Side-chain swaps in a minibinder against a Cytophagales response regulatory domain

The target was a response regulatory domain-containing protein from Cytophagales, possibly represented here by a single domain: MSPTPIRCTLLVDDDPATNYLNRKLLQRLAVTGQVREALNGQEALHVLATSCTDPVAPACPDLIFLDVNMPVLNGFDFLAAYQQLPLARQQAIVIIMLTTSLHPADVARADALPVAGFLTKPLTAEKIAQVVQEHFGRANQER

The starting design was a minibinder of 79 residues: PPDSYYPPEEQRYRRFLRRADRALRQALAQGVSPQELLDNMDLIMDASEPGARRDPRMRRAFARLLRRYARAYARRYGQ

The site combined a helical stretch of the target, from P16 to R28, with neighbouring loop residues including D15, P122 and L123. On the binder's first helix, R22 formed a salt bridge with target D15, and A27 rested on target L21. Binder Q26 hydrogen-bonded to target T18 and N22 while lying against T18, L21 and P122, and binder Q30 reached target N22, L25, R28 and L123. On the binder's second helix, N40 and L43 met target Y20, and A47 sat against target P16 and A17.

All structures and binding effects described here, however plausible, were computed rather than measured. Each variant was made from the best design so far, called the reference, and compared with it.

1. The swap G31R, in the loop after the binder's first helix, was expected to enhance affinity. Neither glycine nor arginine made a lasting contact with the target, so the contacts did not explain the gain. Replacing a flexible glycine may have steadied the loop. R31 was carried forward in the new reference.

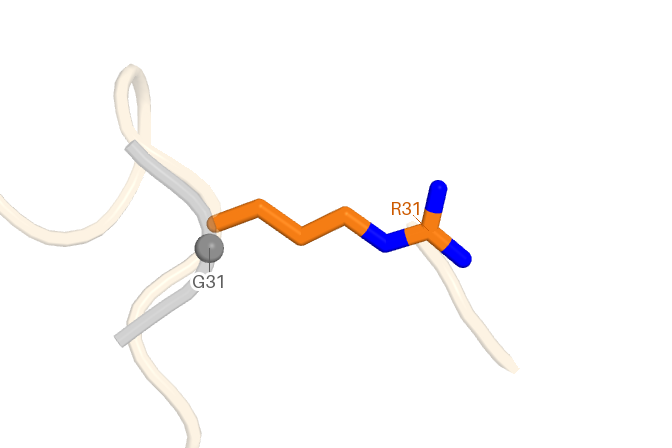
G31R is shown with the old residue in gray and the new in orange; target residues, blue in the close-ups, are too distant to be drawn here. Throughout, dashed lines are the polar contacts of just the one model drawn; some don't hold up in repeat predictions, and the text doesn't count them.

2. A23Y, in the first helix, had a strongly negative predicted effect. The alanine had only grazed target A17 and L21, and with tyrosine the binder could not be placed on the target with confidence. A light contact need not mean spare room: the helices probably approached too closely here to admit an aromatic ring. The reference kept A23.

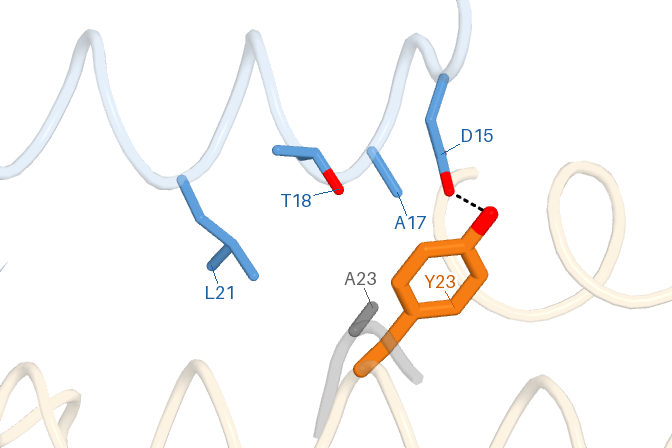
A23Y is shown with target D15, A17, T18 and L21.

3. With Q26H, also in the first helix, the binder was predicted to bind much more weakly. Like glutamine, histidine lay against target T18, L21 and P122 and hydrogen-bonded to N22, but it lacked the bond to T18. That difference hardly accounted for so large a drop. The rigid, polar ring may have suited this space less well than a flexible chain, and the swap was dropped.

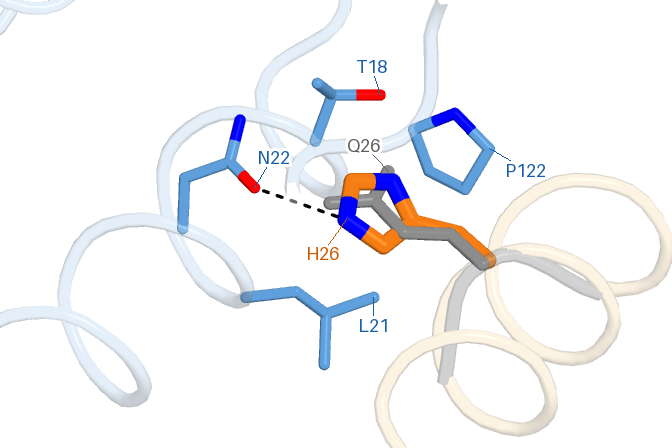
Q26H is shown among target T18, L21, N22 and P122.

4. Q26L, at the same position, left predicted affinity about unchanged. Leucine gave up the hydrogen bonds to target T18 and N22 but preserved the packing against T18, L21 and P122. Set beside histidine, this suggested that fit mattered more here than any single hydrogen bond, with buried nonpolar surface perhaps making up for the lost polar contacts. The reference retained Q26.

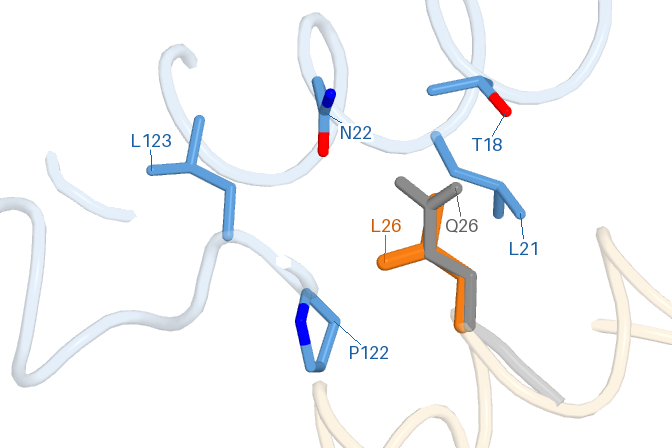
Q26L is shown among target T18, L21, N22, P122 and L123.

5. The predicted effect of R22F, in the first helix, was neutral. The salt bridge to target D15 disappeared, and the phenylalanine leaned on target K121, whose long side chain offered some nonpolar surface. Binder Q26 also lost its contact with target L21 and its hydrogen bond to N22. The new packing may have offset these losses, but with no net gain, R22 stayed.

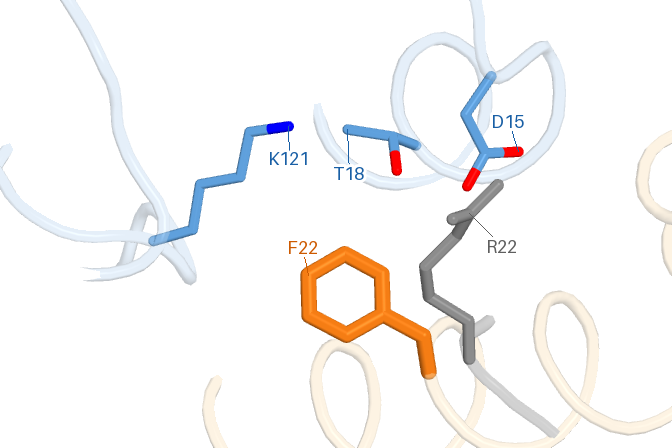
R22F is shown beside target D15, T18 and K121.

6. L38A shortened a side chain in the second helix and made little difference to predicted binding. Neither residue engaged the target in a sustained way, and the binder apparently tolerated the loss of bulk there. The reference was unchanged.

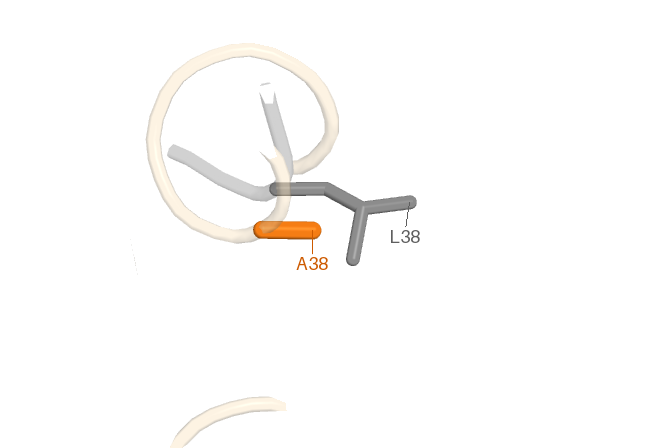
L38A is shown with no target residue near enough to draw.

7. M45L and S48L, made together in the second helix, gave a variant predicted to bind more tightly. Position 45 had no stable target contact before or after. At position 48, serine had made none either, whereas leucine settled against target A17. Covering that small hydrophobic side chain was a plausible source of the gain, although neither swap was tested alone. Both entered the reference, joining R31.

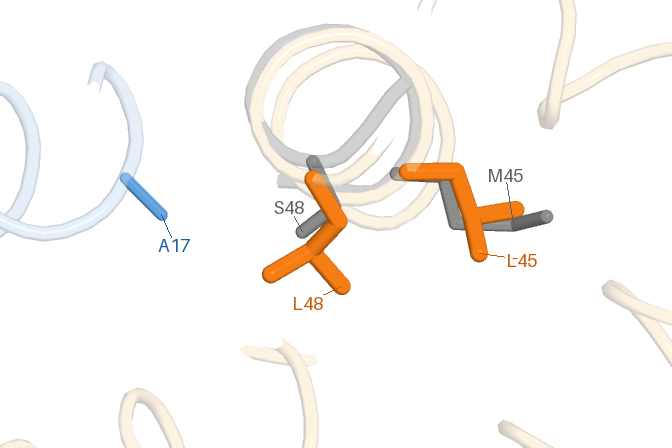
M45L and S48L are shown with target A17.

8. The pair A29P and Q30R, at the end of the first helix, was expected to reduce affinity sharply. Binder A29 had just brushed target P122 and T124, while Q30 had rested on target L25 and hydrogen-bonded to N22 and the backbone of L123. The variant yielded no reliable model of the complex. Proline could have distorted the helix, and arginine could have been a poor match for glutamine's partners, but these effects could not be separated. Neither swap was kept.

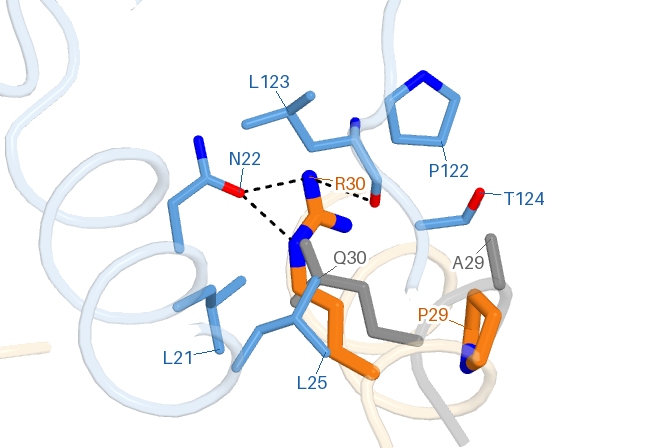
A29P and Q30R are shown with target L21, N22, L25, P122, L123 and T124.

9. For A23E, in the first helix, the predicted effect was large and negative. Where alanine had lightly touched target A17 and L21, glutamate pressed against A17 and T18 and hydrogen-bonded to the side chain and backbone of T18. It also brought its negative charge close to target D15. The binder shifted, losing the bond from its Q26 to target T18 and a salt bridge that its E36 made with target R28 in the reference. Crowding and repulsion probably outweighed the added contacts and, as with tyrosine, the small alanine was retained.

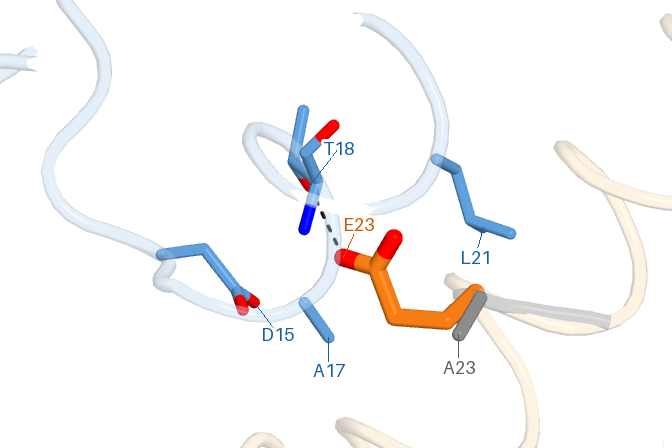
A23E is shown beside target D15, A17, T18 and L21.

10. With S4W, in the loop near the binder's N-terminus, predicted affinity stayed about level. Neither serine nor tryptophan held a contact with the target, so the large ring presumably had nothing there to cover. The swap was not adopted.

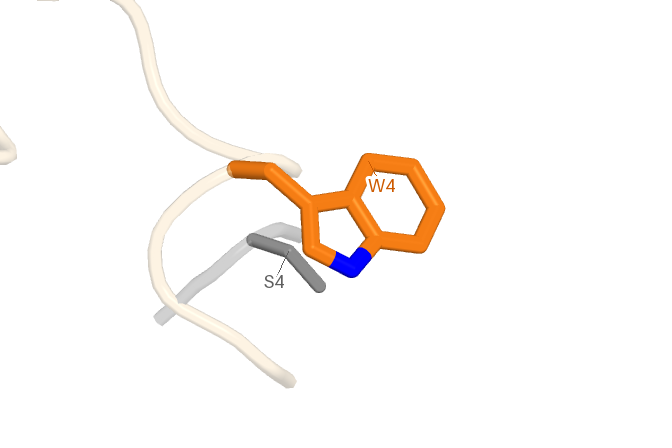
S4W is shown with no target residue within drawing range.

11. E36Y, in the second helix, was predicted to make the binder bind far more weakly. Glutamate had formed a salt bridge with target R28, and the tyrosine variant had no dependable bound arrangement. Removing the negative charge opposite that arginine was a likely cause, though the bulk of the ring may have contributed. E36 remained.

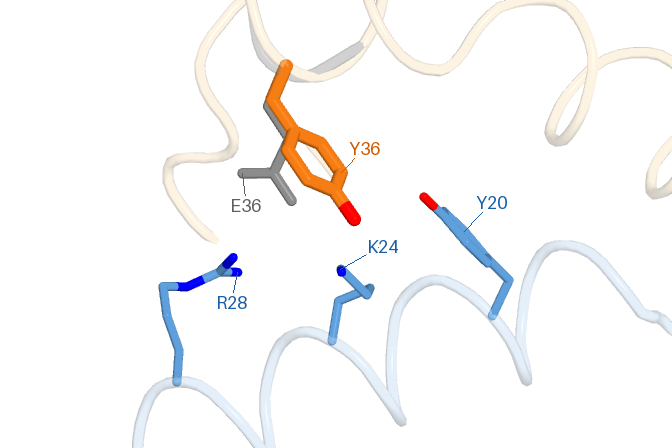
E36Y is shown with target Y20, K24 and R28, with the variant laid onto the reference's pose.

12. Combining E36V with N40F in the second helix had a strongly negative predicted effect. In the reference, E36 paired with target R28 and N40 hydrogen-bonded to target Y20. Neither nonpolar replacement could supply such an interaction, and the variant's position on the target was uncertain. The result fitted a need for glutamate at 36, but the phenylalanine may have shared the blame. Both swaps were discarded.

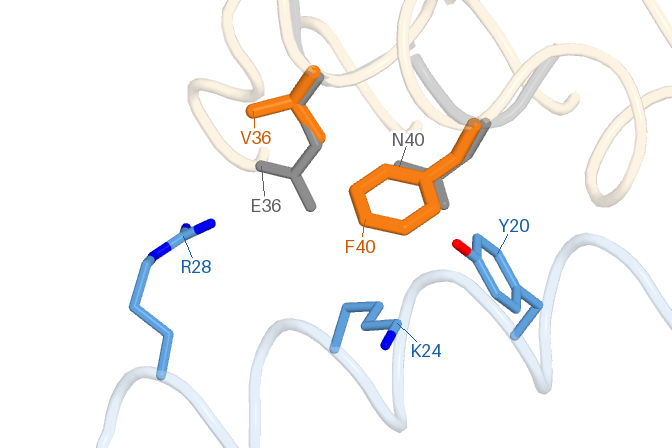
E36V and N40F are shown with target Y20, K24 and R28.

13. E36D and N40V, at the same two positions, were expected to reduce affinity. Aspartate kept the negative charge but lost the salt bridge to target R28, probably because it was one methylene shorter than glutamate. Valine replaced the hydrogen bond to target Y20 with nonpolar contact. Reach therefore seemed to matter as well as charge, although the paired swaps left the cause open. The reference kept E36 and N40.

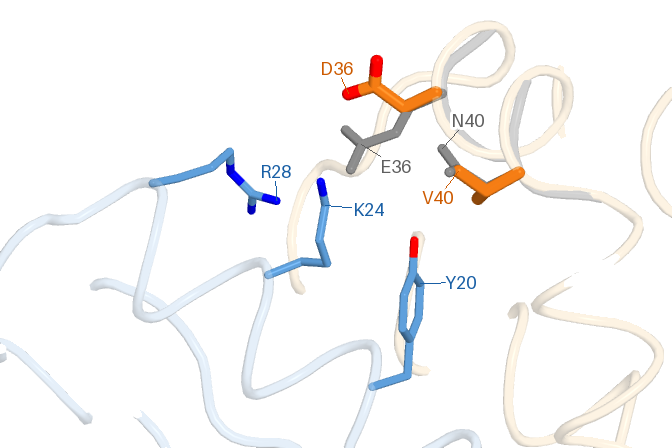
E36D and N40V are shown with target Y20, K24 and R28.

14. The Q30I variant, altered at the end of the first helix, was predicted to bind much more weakly. Glutamine had linked target N22 to the backbone of target L123 through hydrogen bonds while lying against L25. With isoleucine, no convincing complex emerged. Its branched hydrocarbon side chain could not form those bonds, which plausibly explained the loss. Q30 was retained.

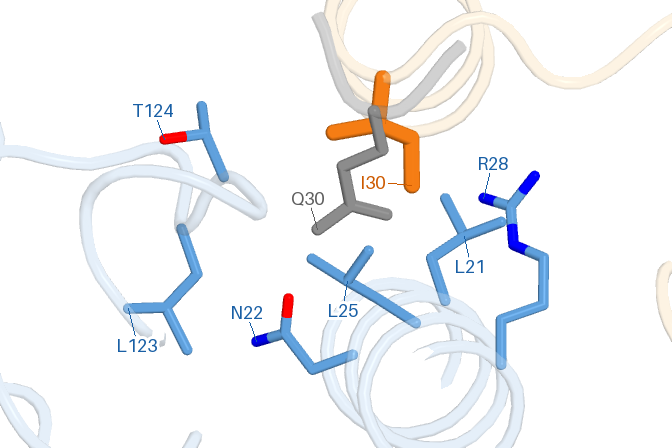
Q30I is shown among target L21, N22, L25, R28, L123 and T124.

15. Q30L was expected to reduce affinity greatly. The binder again lacked a trustworthy placement, so nothing could be seen to replace glutamine's contacts with target N22, L25 and L123. Leucine generally suits helices better than isoleucine does, so the shared outcome pointed toward the missing amide. The same exchange had been tolerated at binder position 26, a reminder that neighbouring glutamines can do different jobs. The reference stood.

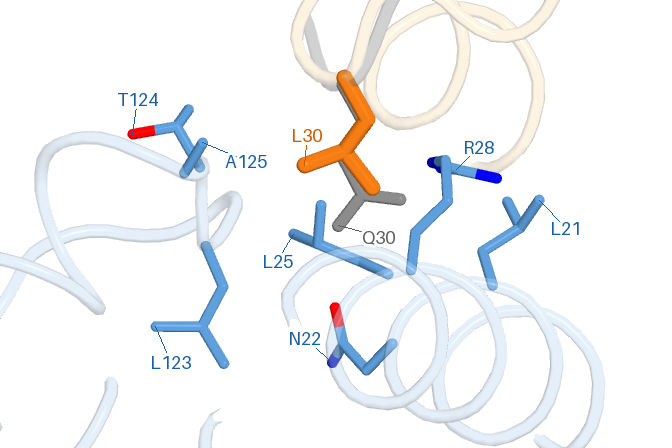
Q30L is shown with target L21, N22, L25, R28, L123, T124 and A125, with the variant overlaid on the reference's pose.

16. The predicted effect of A29Y, near the end of the first helix, was negative. Alanine had skimmed target P122 and T124, whereas tyrosine lay against P122. Aromatic rings often pair well with proline, so this contact did not explain the decline. The larger side chain may have been awkward to accommodate beside the target's loop. A29 stayed.

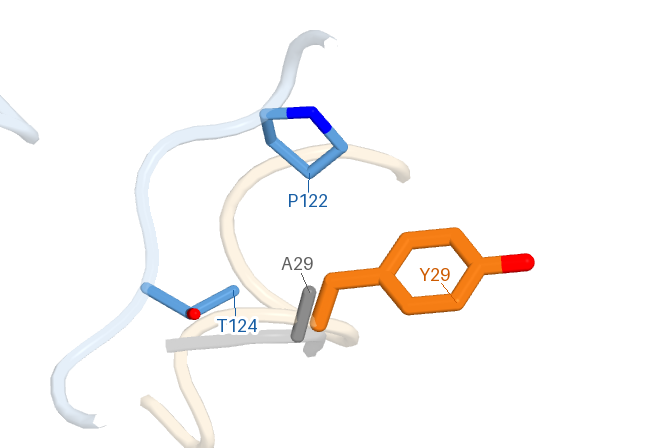
A29Y is shown beside target P122 and T124.

17. With L48F, in the second helix, the design was predicted to bind far more weakly. Both leucine and phenylalanine rested on target A17, so the contacts offered no clear reason. The broader, stiffer ring may have fitted poorly against the target or within the binder itself. The reference kept L48.

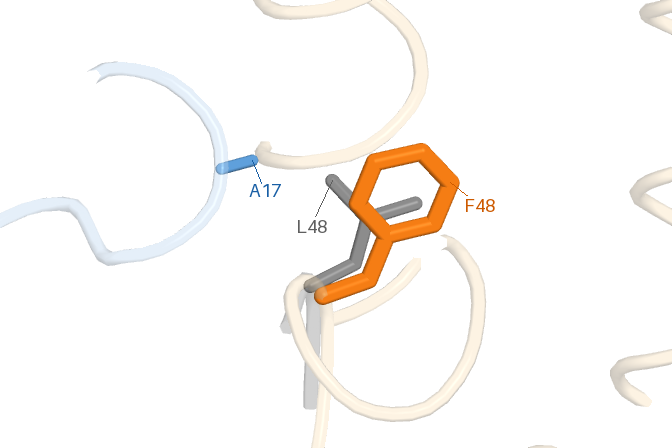
L48F is shown beside target A17.

18. A47K, in the second helix, had a positive predicted effect. Lysine maintained alanine's contacts with target P16 and A17 and extended to Y20. Binder L43 also regained its packing against target Y20, seen in the starting design but absent from the reference. No salt bridge appeared, so the benefit probably came from lysine's long hydrocarbon stem covering more of this patch. The variant became the new reference.

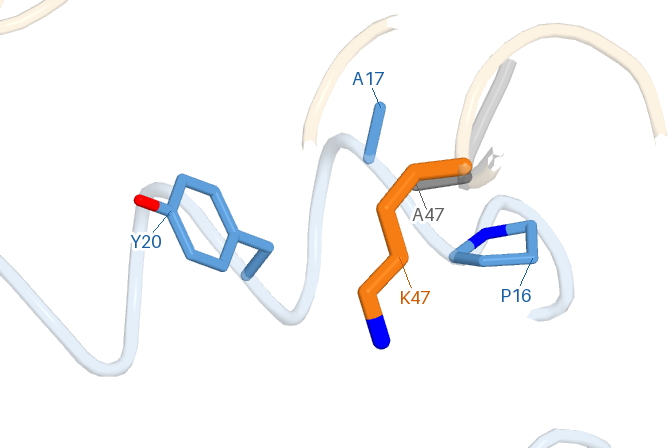
A47K is shown with target P16, A17 and Y20.

19. Q30V, at the end of the first helix, was expected to reduce affinity by a wide margin. Valine still lay against target L25, and its backbone still hydrogen-bonded to target R28. The bonds to target N22 and the L123 backbone were gone, however, and binder Q26 lost a bond to the backbone of target T18. As with isoleucine and leucine, a nonpolar side chain seemed unable to stand in for the amide. The swap was dropped.

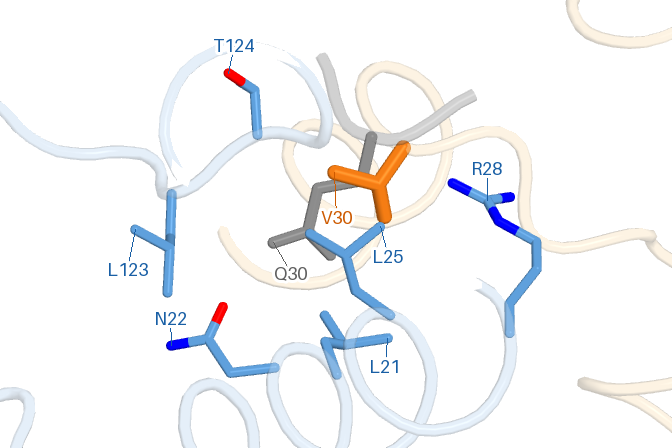
Q30V is shown among target L21, N22, L25, R28, L123 and T124.

The best design overall was variant 18, carrying G31R, M45L, A47K and S48L. It was predicted to bind much more tightly than the starting design, and its interface was modelled with confidence.

Its sequence was: PPDSYYPPEEQRYRRFLRRADRALRQALAQRVSPQELLDNMDLILDKLEPGARRDPRMRRAFARLLRRYARAYARRYGQ

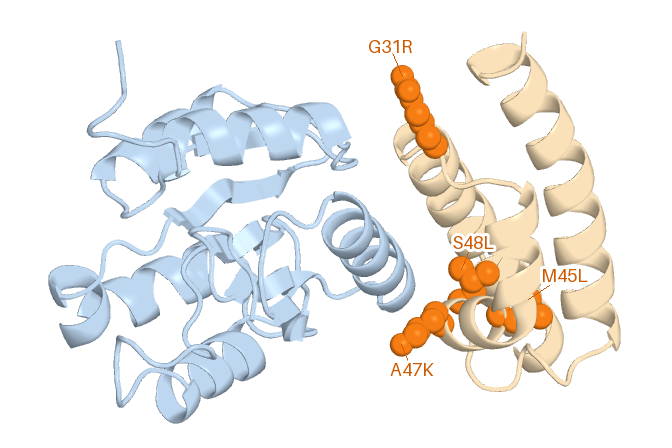
The whole final complex is shown with the target in pale blue, the binder in pale orange and the side chains that differ from the start as orange spheres.

Against this target, the predictions favored a first helix with glutamine at 30, where it could hydrogen-bond to both target N22 and the L123 backbone. Binder position 26 called for a side chain that fitted against target T18, L21 and P122, which glutamine and leucine did about equally well. Alanine was preferred at binder positions 23 and 29, and the untested A27 lay against target L21. Binder R22 paired with target D15, although phenylalanine served comparably through a different contact.

On the second helix, the predictions favored glutamate at 36, apparently for having both the charge and the length to reach target R28. They also favored hydrocarbon cover for target P16, A17 and Y20, supplied in the final model by binder K47, with L43 and I44 joining it on Y20. The leucine pair at 45 and 48 and the loop arginine at 31 improved predicted binding, although none was among the final interface contacts.

The changes to avoid, by these predictions, were removing the amide at binder position 30, replacing the glutamate at 36, placing an acid at 23 beside target D15, and introducing aromatic rings at 23, 26, 29 or 48. Added contacts alone were a poor guide, since both A23E and A29Y made closer contact with the target yet were expected to bind more weakly.